The target was a bacterial DUF1659 domain-containing protein.

Target sequence: MALQSLPYNSRLILRVQIGVQSGNPVLRNRSFNNVKPNAPDEAVYVVAQTLGNLQKYPVVKVVRTNDEELVEV

Starting binder sequence: SDANGLVVRLDANGKVLKLRDVPDEDYMREFVVVFEDEKTGKEKLVVLLASEEDAEEIRKHPVEFGRGLVKLRPGYRVTVRLRKQ

Folding the sequences together gives this model.
């Protein structure tokens, strides 16, 4: 059996800190769908940084998730 | 039209090449970023759907957003397309 992984979608997730409650950070994930699978990480990160710079909360983490279709060939 | 979009295009120095309202197309994502290598013309497309809240600051300051992209990734023309409210 031969399998092939076909990239078909990516997401960008920004985790921002929106406050502090009882000494603990209060975090929010901001998800941005439909990142092109062939977009290089450098370009995706530049978009993430620019999005972070336009809003008031500090970005504590940038995550890219990639979806793949598994097909038998 | 009811679903106008906004297009901002800048050269690699941050000069605005295009800033206009355009008709939104049925398939248009709310937020599209395209990097184009200024020397070769090759494109690196990043297509994002932003929430209404996330896109609002970009709509208020689309040239500022585009200039941030150019500053952080020199050598590329950038195009930003947004669905306008």

All structures and binding effects here are computed predictions, and experiments might show something different.

The binder mutation F65->K made the modelled interaction far weaker than in the starting design. F65, in the second helix, had rested against target T50, L51 and L54, whereas the lysine variant could not be placed reliably. This largely nonpolar patch probably suited a ring much better than a charge.

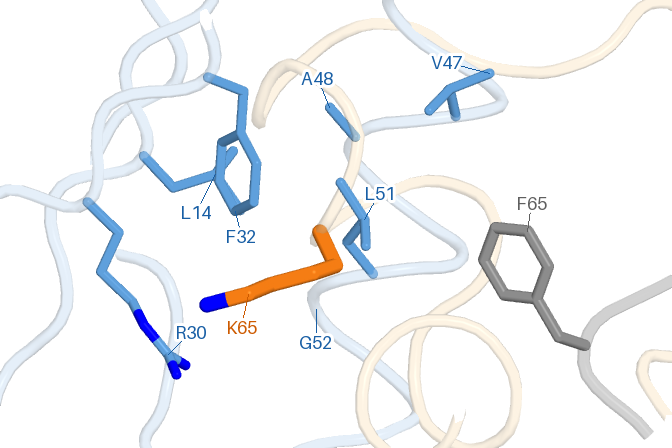
Binder F65->K overlaid on the earlier pose, with the old side chain gray, the new one orange and target residues, including F32, V47 and L51, blue. The close-ups each come from a single predicted structure, whose polar contacts are dashed; some don't hold up in repeat predictions, and the text doesn't count them.

With V47->W in the binder's fourth strand, the modelled interaction weakened sharply. The valine had only grazed target V35, and no dependable binding mode emerged with tryptophan. Losing so slight a contact hardly explained the result, but the indole may have been too bulky for the site.

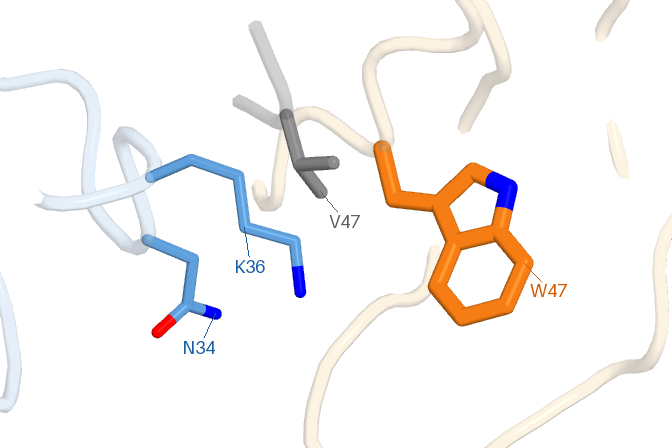
Binder V47->W overlaid on the earlier pose, beside target N34 and K36.

L45->V, in the same binder strand, strengthened the modelled interaction, and this variant replaced the starting design as the incumbent. Leucine had made no consistent contact, and valine only brushed target A39 and P40. Elsewhere, binder F31 gained contacts with target V47 and L51, and binder V46 with target A43, while binder I58 left target L51. The benefit was probably indirect, since β-branched residues favor strand geometry.

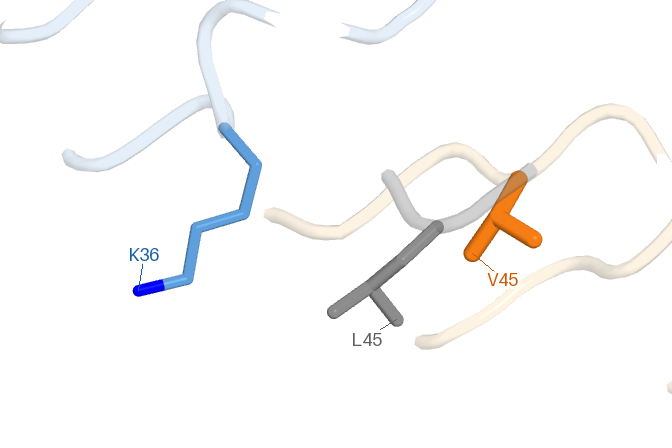
Binder L45->V with target K36.

The modelled interaction became much weaker with binder V46->F. This fourth-strand valine had nestled against A43, V44 and V47 of a target helix. With phenylalanine the binder's placement became uncertain, suggesting that there was too little room for a ring.

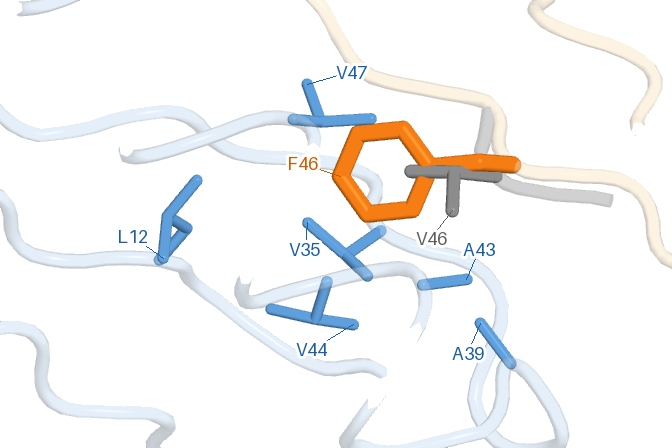
Binder V46->F among target residues including A43, V44 and V47.

Mutation L69->A, in the binder's second helix, greatly weakened the modelled interaction. Leucine had covered target V46, V47 and T50, and the alanine variant had no well-defined pose. A methyl group was presumably too short to bury that surface.

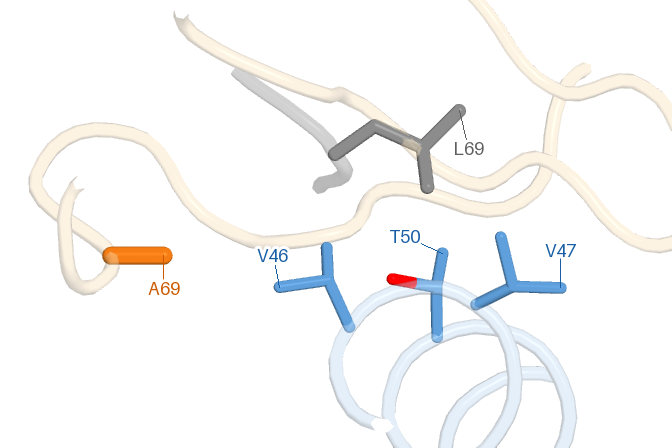
Binder L69->A overlaid on the earlier pose, with target V46, V47 and T50.

R73->M, in a binder loop, gave a stronger modelled interaction and was carried forward. Arginine had lain against target E42 and V46 and formed a salt bridge with E42. Methionine gave up the bridge but touched both residues and target A43 as well. An uncharged side chain may have suited this edge of the nonpolar patch better.

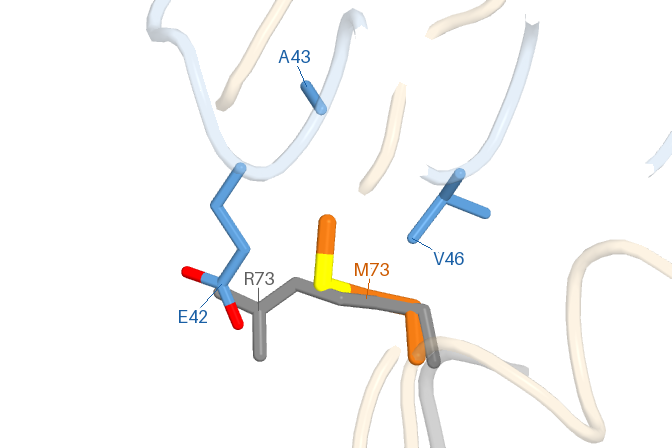
Binder R73->M with target E42, A43 and V46.

Together, binder F31->L, L49->D and A50->L strengthened the modelled interaction, and all three entered the incumbent. In the third strand, L31 only skimmed target V47 and L51, whereas F31 had packed against L51. In the fourth, D49 kept the leucine's contact with target N34, added a hydrogen bond to it and made a backbone-to-backbone hydrogen bond with target N33. Loop residue L50 reached target F32 and L51, where alanine had made no lasting contact.

Binder L48 also gained contact with target L51, binder E53 hydrogen-bonded to target Q55, and binder D54 shifted from target L51 to L54. Backbone pairing and added hydrophobic burial were both plausible causes, but no mutation was tested alone.

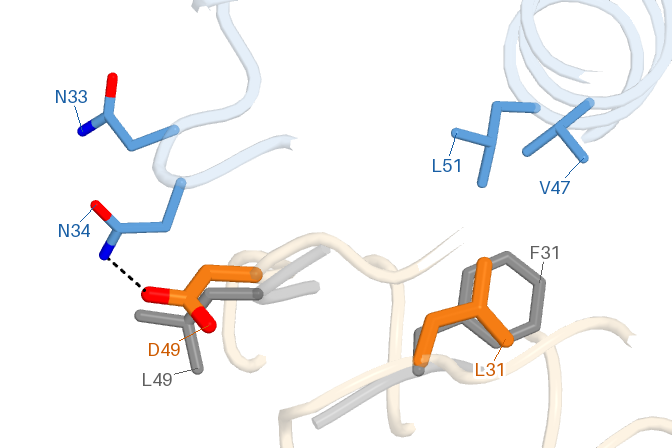
Binder L49->D and F31->L with target N33, N34, V47 and L51.

A variant combining E57->Y, F65->Q and L72->A in the binder's helices had a far weaker modelled interaction. Q65 lost the phenylalanine's contacts with target T50, L51 and L54. Binder positions 57 and 72 kept only marginal contact with target L54 and V46, respectively. The hydrogen bond from binder E53 to target Q55 disappeared, as did a salt bridge from binder E64 to target K56. Loss of the ring was a likely contributor, given F65->K, although the effects were not separated.

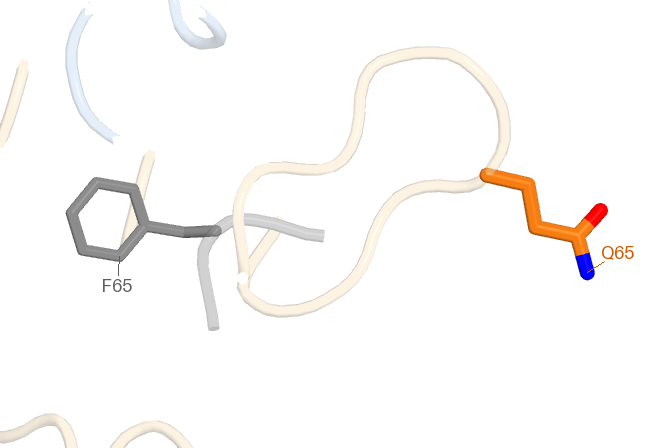
Binder F65->Q, with the old binder overlaid on the new pose and no target residue near enough to draw.

Binder M73->F left the modelled interaction about the same, so methionine stayed. Both side chains met target E42, A43 and V46, and the ring apparently added nothing useful. The hydrogen bond to target Q55 passed from binder E53 to D54.

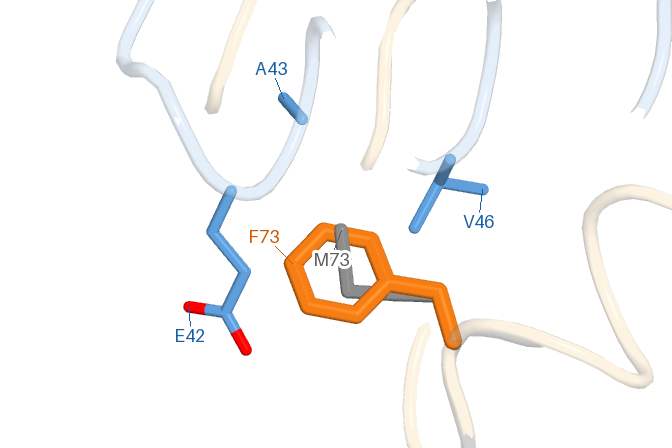
Binder M73->F with target E42, A43 and V46.

After V33->A in the binder's third strand, the modelled interaction was essentially unchanged, and the incumbent stood. Valine's packing against target V47 dwindled to a light touch with alanine, suggesting that this contact contributed little.

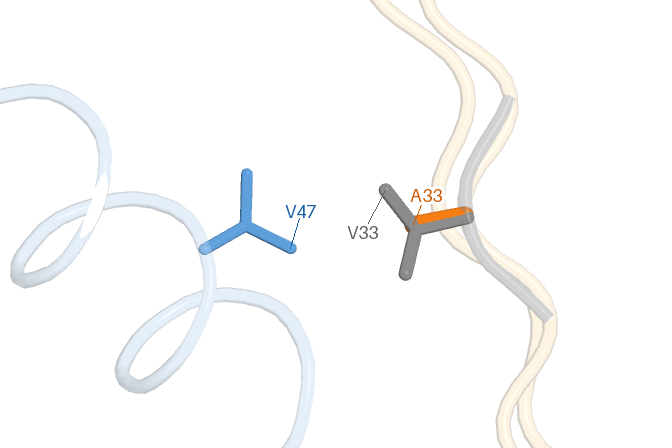
Binder V33->A with target V47.

E56->A, in the binder's first helix, made no appreciable difference to the modelled interaction and was not retained. Neither residue engaged the target consistently. The contacts of binder E53 with target Q55 and binder D54 with target L54 lapsed without evident cost.

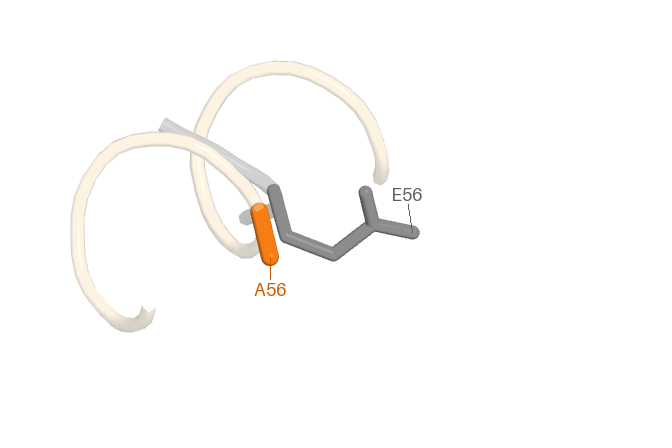
Binder E56->A, with no target residue near enough to draw.

The binder mutations E25->D, Y27->G and L72->K left the modelled interaction comparable to the incumbent's and were not kept. Loop positions 25 and 27 had no stable target contact before or after. K72 preserved the leucine's contact with target V46, reached target Q49 and hydrogen-bonded to target T50. Its aliphatic stem could plausibly stand in for leucine.

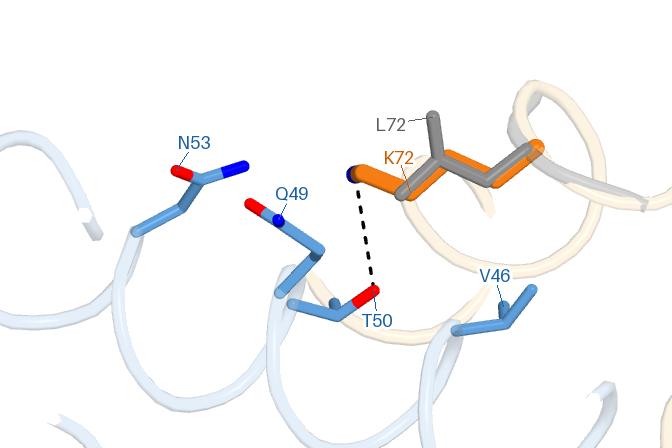
Binder L72->K with target V46, Q49, T50 and N53.

The modelled interaction held about steady with binder M73->Q, and the incumbent remained. Glutamine kept contact with target V46 and hydrogen-bonded to target E42, but left target A43, which binder K44 now touched. The polar links to target Q55 and K56 were lost. With methionine, phenylalanine and glutamine faring alike, the earlier gain may have come mainly from removing arginine.

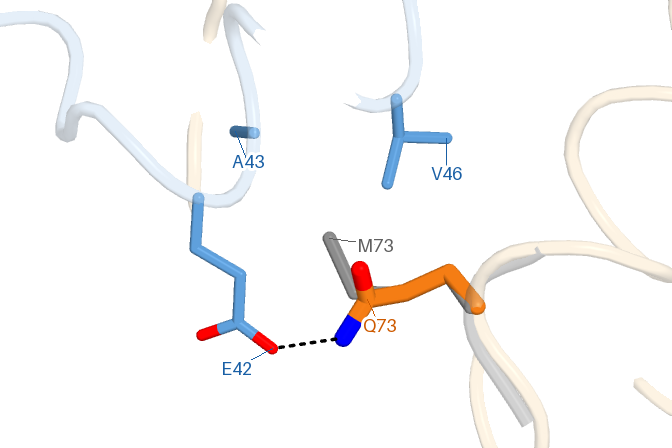
Binder M73->Q with target E42, A43 and V46.

Binder V33->F weakened the modelled interaction. Both residues lay against target V47, so the contacts did not explain the decline. Since alanine had been tolerated, the ring may have crowded its surroundings.

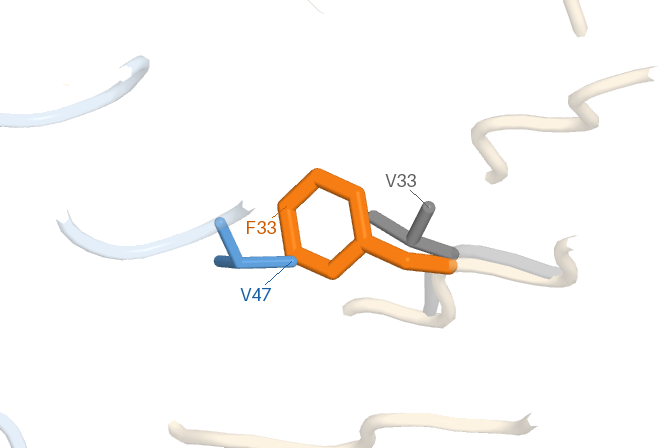
Binder V33->F with target V47.

With binder V45->I, the modelled interaction was much as before, and valine was retained. Each made only glancing contact with target A39 and P40. Both are β-branched, consistent with a role in shaping the strand.

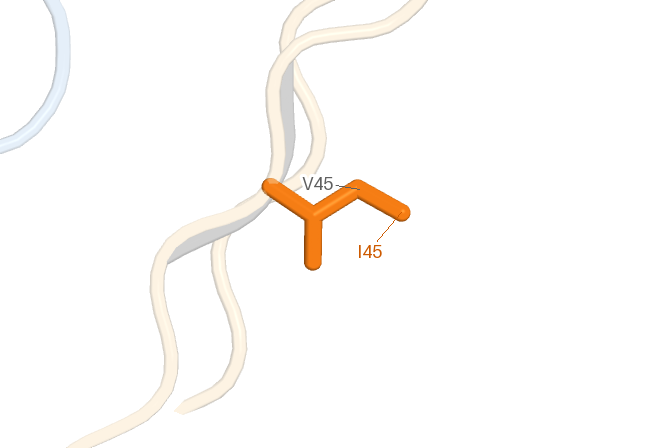
Binder V45->I, with no target residue near enough to draw.

Combining K44->L, V46->A and L48->W in the binder's fourth strand produced a weaker modelled interaction. L44 stayed against target P40 but lacked the lysine's salt bridge to target E42. A46 retained target A43 and lost target V44 and V47. Binder L48 had contacted target F32, V35 and L51, whereas W48 met target L12, V35, V44, V47 and A48.

The backbone hydrogen bond between binder D49 and target N33 also broke. Target L51 lost binder L50 but gained binder D54 and I58, and D54 replaced binder E53 as the partner of target Q55. Tryptophan may have displaced the strand, although any of the three mutations could have contributed.

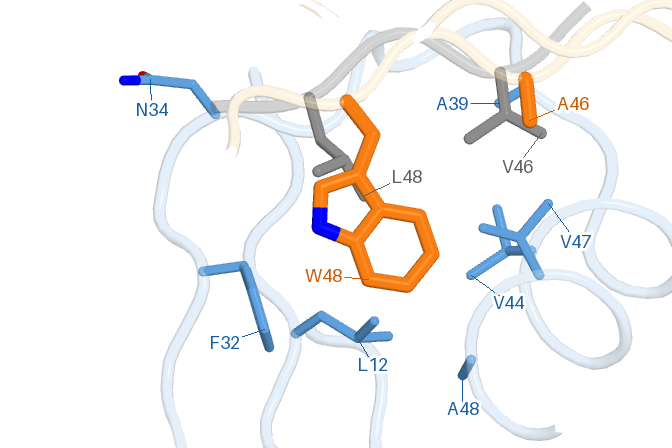
Binder L48->W and V46->A with target residues including L12, F32, V44, V47 and A48.

Binder F35->L, E53->R and L69->Q jointly made the modelled interaction far weaker. F35, in the third strand, had covered target A43, V46 and V47. Binder E53 had hydrogen-bonded to target Q55, and binder L69 had lain across target V46, V47 and T50. The variant could not be positioned with confidence. Poorer hydrophobic coverage was a reasonable explanation, in line with L69->A, but the individual effects were unresolved.

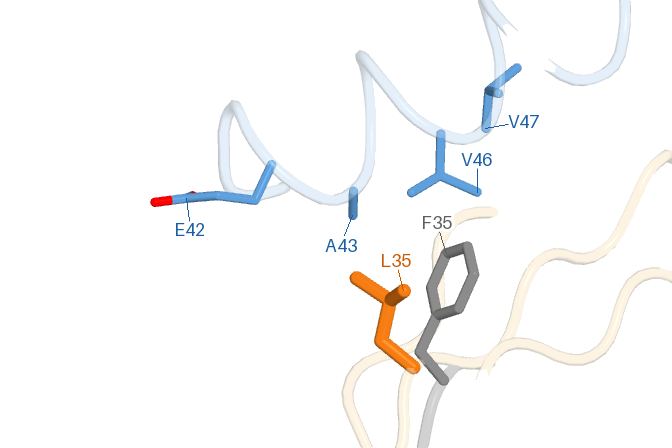
Binder F35->L with target E42, A43, V46 and V47.

The best design overall carried F31->L, L45->V, L49->D, A50->L and R73->M. Its interface was predicted with confidence, and its modelled interaction was far stronger than that of the starting design.

Final binder sequence: SDANGLVVRLDANGKVLKLRDVPDEDYMRELVVVFEDEKTGKEKVVVLDLSEEDAEEIRKHPVEFGRGLVKLMPGYRVTVRLRKQ

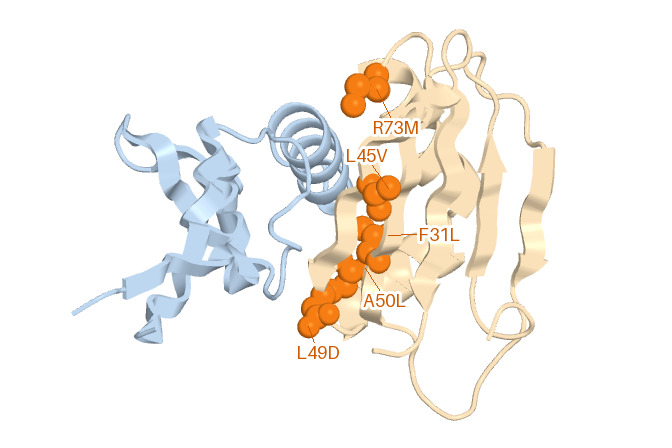
The final complex, with the target pale blue, the binder pale orange and side chains that differ from the start as orange spheres.

The predictions favored hydrophobic coverage of the target's helical face from A43 to L54, using aromatic rings at binder positions 35 and 65, leucine at 69 and a compact valine at 46. Leucines at binder 48 and 50 extended this coverage to target F32. Alongside it, the backbones of binder V47 and D49 paired with target K36 and N33, and binder K44, D54 and E64 formed salt bridges with target E42, R30 and K56, respectively. Support for the choices at 35, 48, 49 and 50 came only from contacts and combined mutations.

The preferred binder also had a β-branched residue at 45, a small one at 33 and an uncharged one at 73. The predictions argued against charged or polar replacements at binder 65, a shortened or possibly a polar side chain at 69, and bulky aromatics at 33, 46 and 47.